Shaping a minibinder against an archaeal DUF429 protein

The site on this archaeal DUF429 domain-containing protein posed a problem of mixed chemistry. Nonpolar side chains, spread over helices and loops, lay beside charged residues and exposed backbone. A binder had to cover the greasy parts without stripping water from polar groups and leaving them unpartnered.

Target sequence: MMDHQESEEIVVGVDPGVCRFNTEIRARARDEKIIITIKSDCPAVEDLGKCIKEIDPVSALAMPYSRNPIYLKAGKVLKHSTCPVPMAILKCIEVAAGLALKRDVIVKFRM

Starting minibinder, 87 residues: VSEEEVLEILYMSSKFAVLELNFSDKSIDKVVDEMVEEFVKLGYNARFIRRVARKIKRKLKGKSKSLRTIKRIVREAVEEVLEEEAQ

All structures and binding effects described here, however plausible, were computed rather than measured.

At the start, the binder's first helix made most of the contacts. Its E4 and E8 formed salt bridges with target R103, Y11 lay across target G98 to L101, and K15 paired with target E94 while touching L99. Further along, V18 and N22 met target V58, L19 met target L61, and F23 covered target V58, A62 and M63. From the binder's fourth helix, L67 rested on target P57 and L99, R68 paired with target E32, and K71 touched target L99 and hydrogen-bonded to the A97 backbone. Every change below was made in the binder, on the running best.

1. F23Y with E85A probably left the binder holding the target less tightly, by the prediction. Y23 kept target V58 and A62 and hydrogen-bonded to the side chain and backbone of S59, but lost M63. Binder position 85 had no steady contact before or after. The new hydrogen bonds may not have repaid the lost packing, though neither change was isolated. The starting design remained the running best.

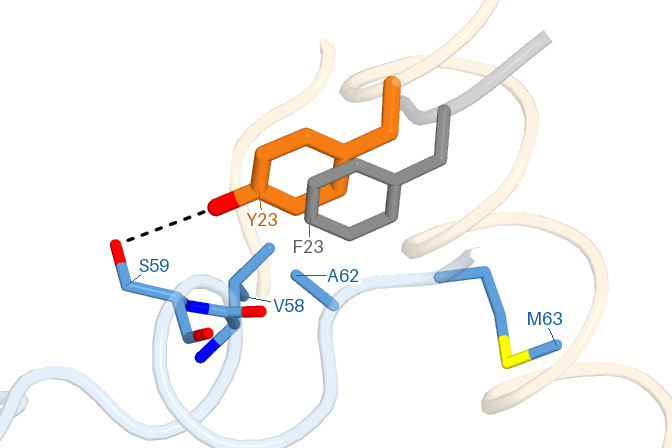
F23Y beside target V58, S59, A62 and M63, with the old side chain gray, the new one orange and target residues blue. Throughout, dashed lines are the polar contacts of just the one model drawn; the text goes by what most predictions agree on, which may be fewer bonds.

2. Under L7E, predicted binding was roughly preserved. The leucine, in the first helix, had only grazed target L101, whereas the glutamate packed against it, presumably through its methylene groups. That suggested a position exposed enough to tolerate a charge. The change was not kept.

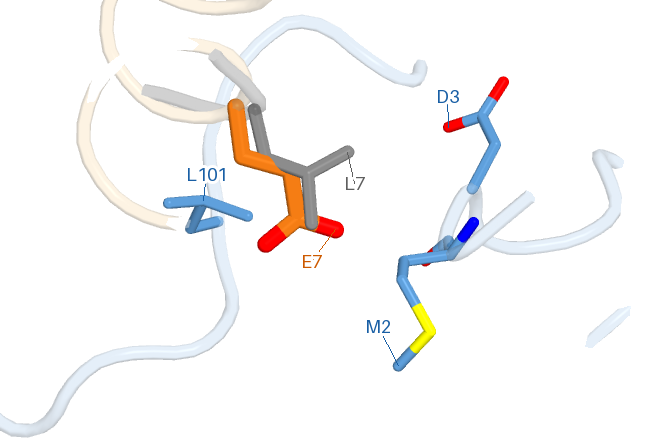
L7E with target M2, D3 and L101.

3. According to the structural model, E4L, E8W and L19K together greatly decreased binding. The variant had no reliable placement on the target, so new contacts could not be read. It had lost the glutamates that paired with target R103, and carried a charge where leucine had met target L61. Either could have hurt, and the set was discarded.

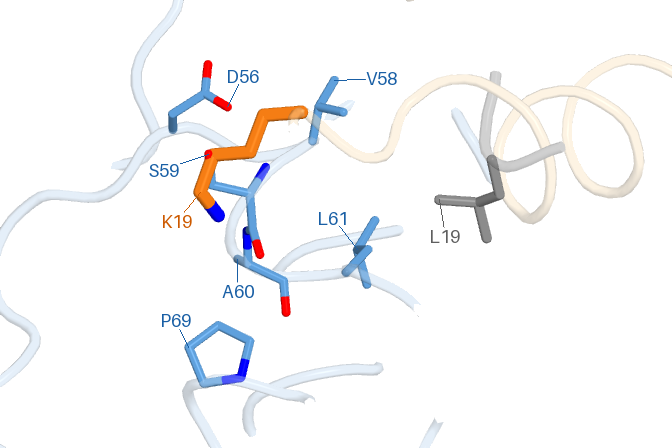
L19K, laid onto the earlier design's pose, with target D56, V58, S59, A60, L61 and P69.

4. Bearing L19W and N22H, the binder was predicted to bind far less strongly. The original residues had rested on target L61 and V58, respectively, but this variant could not be positioned with confidence. A bulky indole may have been too much for the leucine's place, although the pair could not settle that. Neither change was carried forward.

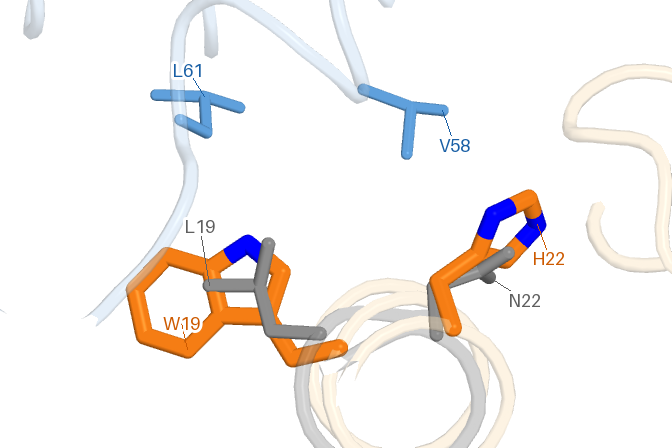
L19W and N22H with target V58 and L61.

5. When R68Q was applied, computed binding stayed about flat. The arginine's salt bridge with target E32 gave way to a glancing touch from glutamine. That ion pair was apparently worth little, as is common where water competes for both charges. The running best kept R68.

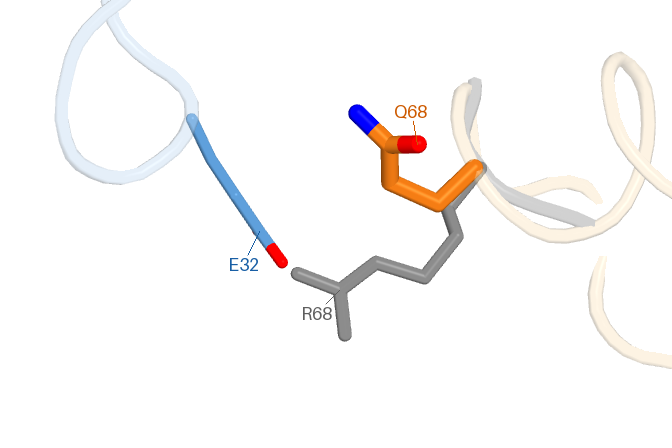
R68Q with target E32.

6. With V18L, the binder was expected to hold on about as tightly as before. Valine had touched only target V58, while leucine also reached L99. The longer side chain evidently fitted between these nonpolar residues, but the extra contact brought no clear benefit, and V18 stayed.

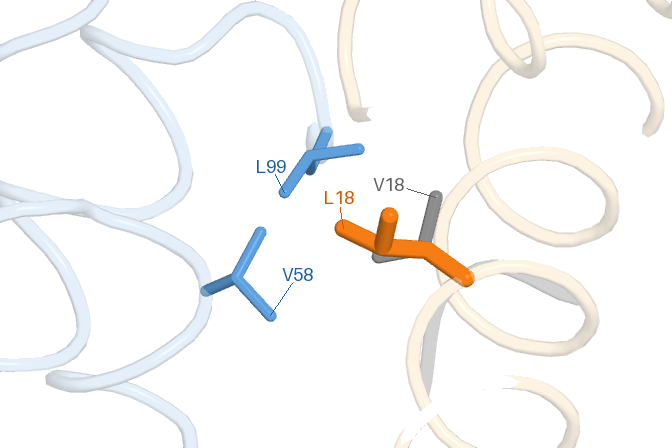
V18L with target V58 and L99.

7. Under E8L, Y11H and V18I, modelled binding was severely impaired. L8 traded the salt bridge with target R103 for packing on L101. H11 still lay along target G98 to L101 and added a hydrogen bond to the G98 backbone, while I18 stayed on target V58. Elsewhere, binder F23 lost target M63 and binder K71 lost target L99. The missing charge and the smaller ring were both plausible causes. All three changes were dropped.

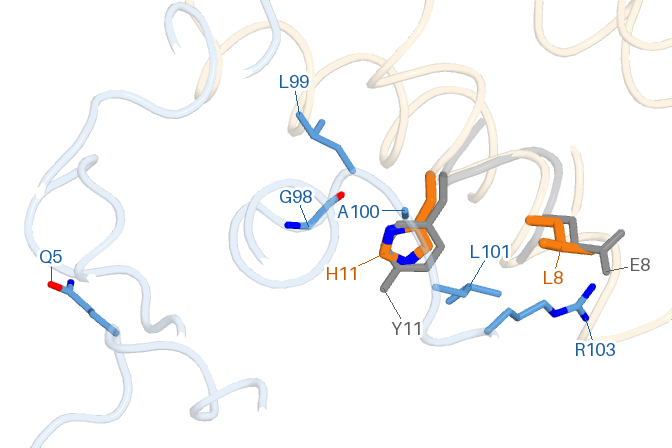
Y11H and E8L with target Q5, G98, L99, A100, L101 and R103.

8. In the structural model, E20H increased binding. The glutamate, in the first helix, had made no lasting contact, whereas histidine settled against target M63. A largely neutral ring likely suited methionine's polarizable, nonpolar side chain better than a carboxylate did, extending the interface at little cost. This variant became the running best.

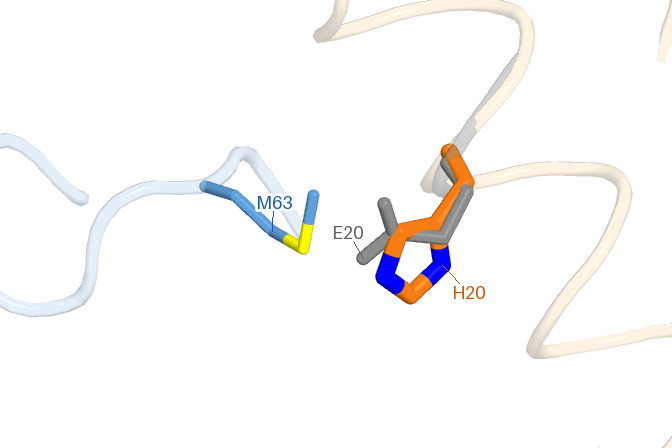
E20H with target M63.

9. Carrying L67Q, the binder was computed to bind much less strongly. Leucine had seated the fourth helix on target P57 and L99. Glutamine kept P57, touched target V58 and hydrogen-bonded to the target's E32 backbone, but left L99. Binder L19 and K71 also lost their contacts in the running best with target M63 and G98, respectively. An amide seemed a poor substitute for hydrocarbon on this patch, and L67 was retained.

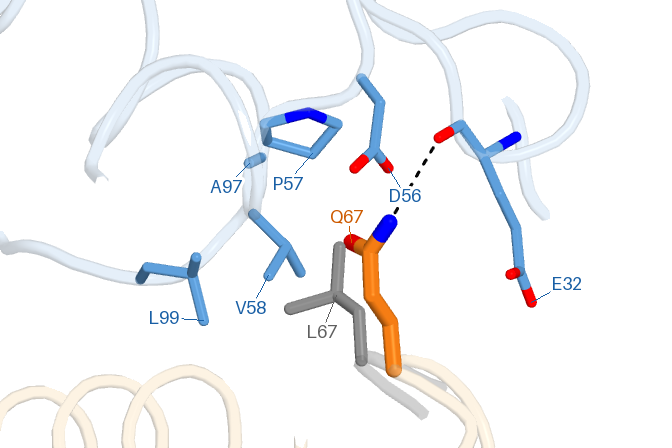
L67Q with target E32, D56, P57, V58, A97 and L99.

10. Once L19Q was introduced, predicted binding went down sharply. Like leucine, glutamine touched target L61 and M63, and it added a hydrogen bond to the L61 backbone. Meanwhile, binder K15 came close to the like-charged target K91, and binder L7 lost target L101. Dehydrating an amide among nonpolar neighbours probably cost more than the hydrogen bond returned. L19 stayed.

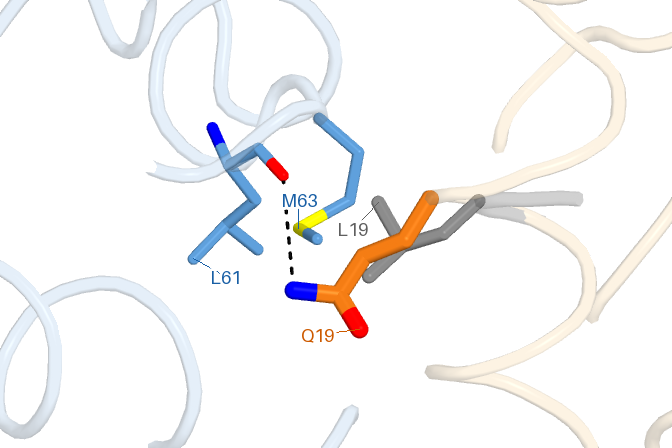
L19Q with target L61 and M63.

11. V18I with L67F probably loosened the binder's hold, as modelled. I18 touched target V58 just as valine had. F67 kept target P57 and L99 and added V58 and A97, yet binder E8 no longer packed against target R103, nor binder K71 against target G98. The larger ring may have shifted the helices, though its effect could not be separated from that of I18. Neither was kept.

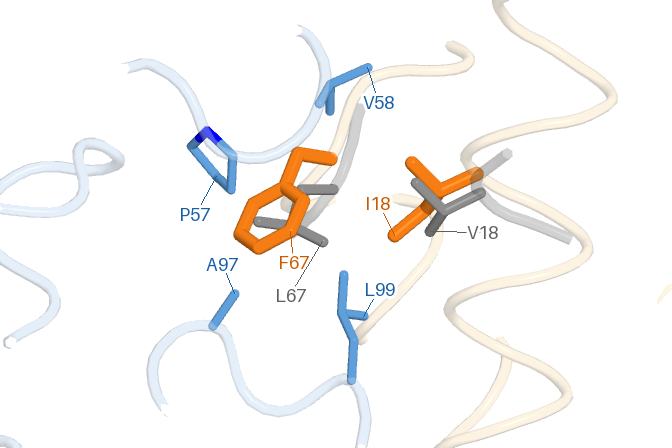
L67F and V18I with target P57, V58, A97 and L99.

12. Under E4M, L7F and F23M, predicted binding was heavily impaired. M4 gave up the salt bridge and merely brushed target L101 and R103. F7 lay on target L101 as leucine had, and M23 held target A62 and M63 but lost V58. Binder E8, L19 and L67 each lost some packing too. Weakening both ends of the first helix together may have unsettled the whole interface. The running best was unchanged.

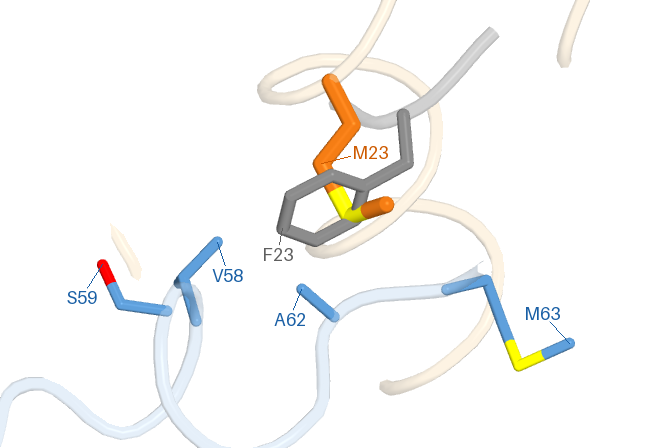
F23M with target V58, S59, A62 and M63.

13. According to the model, H20V, N22W and F23L decreased binding by a wide margin. The original trio had covered target V58, A62 and M63, and no trustworthy arrangement emerged for the replacements. Removing the rings at binder positions 20 and 23 while adding bulk at 22 may have spoiled the fit, but no single change could be blamed. The set was discarded.

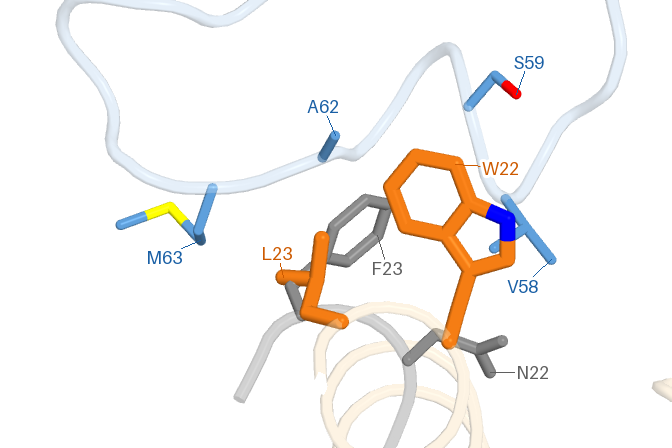
N22W and F23L with target V58, S59, A62 and M63.

14. Bearing S14R and F23Y, the binder was predicted to bind more strongly. Serine had scarcely reached target L99, whereas the long arginine formed a salt bridge with target D3 and a hydrogen bond to the G98 backbone. Y23 bonded to the target's V58 backbone and kept V58, A62 and, unlike in variant 1, M63. Binder L7 and L10 picked up target M1, although binder K71 lost packing on target G98 and L99. Given variant 1, R14 was the likelier contributor, but the backgrounds differed and neither change was tested alone. Both entered the running best.

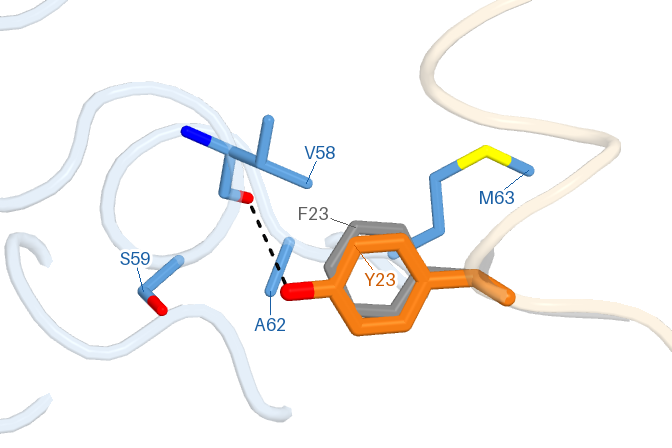
F23Y with target V58, S59, A62 and M63.

15. When Y23I was applied, computed binding went down. Tyrosine's backbone hydrogen bond and its packing on target V58, A62 and M63 disappeared, and isoleucine found no stable contact. Binder L19 and H20 also lost target M63, and binder N22 lost target V58. The short, branched side chain seemed unable to span the patch and keep its neighbours seated. Y23 was retained.

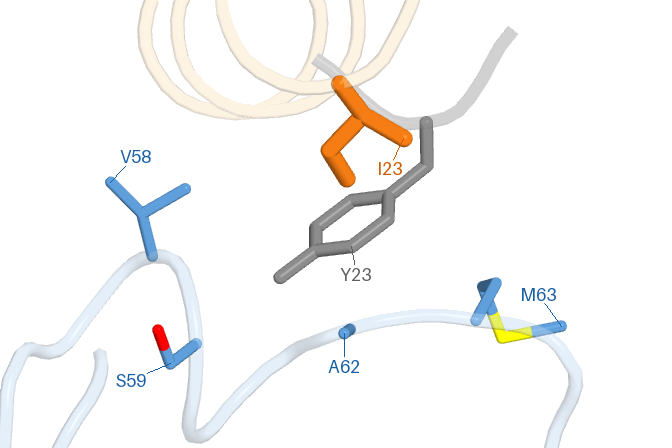
Y23I with target V58, S59, A62 and M63.

16. V18L, N22H and I70V together probably tightened binding, by the prediction. L18 added target L99 to its V58 contact, H22 lay on target V58 as asparagine had, and position 70 in the binder's fourth helix remained without steady contact. V18L alone had been neutral in an earlier background, so the contacts did not fully explain the gain. The result did point to L19W as the likelier culprit in variant 4. All three changes were kept.

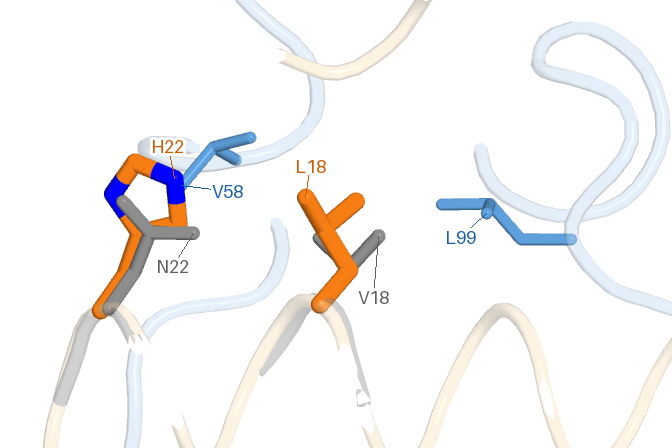
V18L and N22H with target V58 and L99.

The best design overall was variant 16, which carried S14R, V18L, E20H, N22H, F23Y and I70V. It was predicted to bind far better than the start, with a confidently modelled interface.

Final sequence: VSEEEVLEILYMSRKFALLHLHYSDKSIDKVVDEMVEEFVKLGYNARFIRRVARKIKRKLKGKSKSLRTVKRIVREAVEEVLEEEAQ

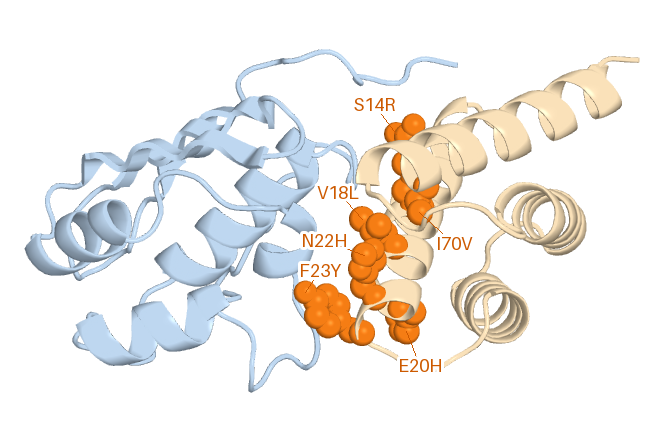
The whole final complex, with the target pale blue, the binder pale orange and side chains that differ from the start as orange spheres.

For this target, the predictions favored a nonpolar centre with closely matched side chains. The clearest cases were leucine at binder position 19, against target L61, and at 67, against target P57 and L99. Binder position 23 did best with an aromatic ring spanning target V58, A62 and M63, and histidine at 20 added useful cover on target M63. Binder L18 and H22 suited the surface around target V58, though their benefit appeared only in combination.

Around that centre, the favored designs kept binder Y11 along the target's G98 to L101 loop and matched the surrounding charges: binder E4 and E8 to target R103, K15 to target E94, and R14 to target D3. None of these was tested singly, and K15 was never varied. Binder positions 7 and 68 each tolerated a change of charge.

The predictions argued against glutamine at binder positions 19 or 67, against losing the ring at 23 and, less certainly, against enlarging those leucines or removing the glutamates facing target R103. An added hydrogen bond or contact was no guarantee of better predicted binding, particularly when existing packing was lost along the way.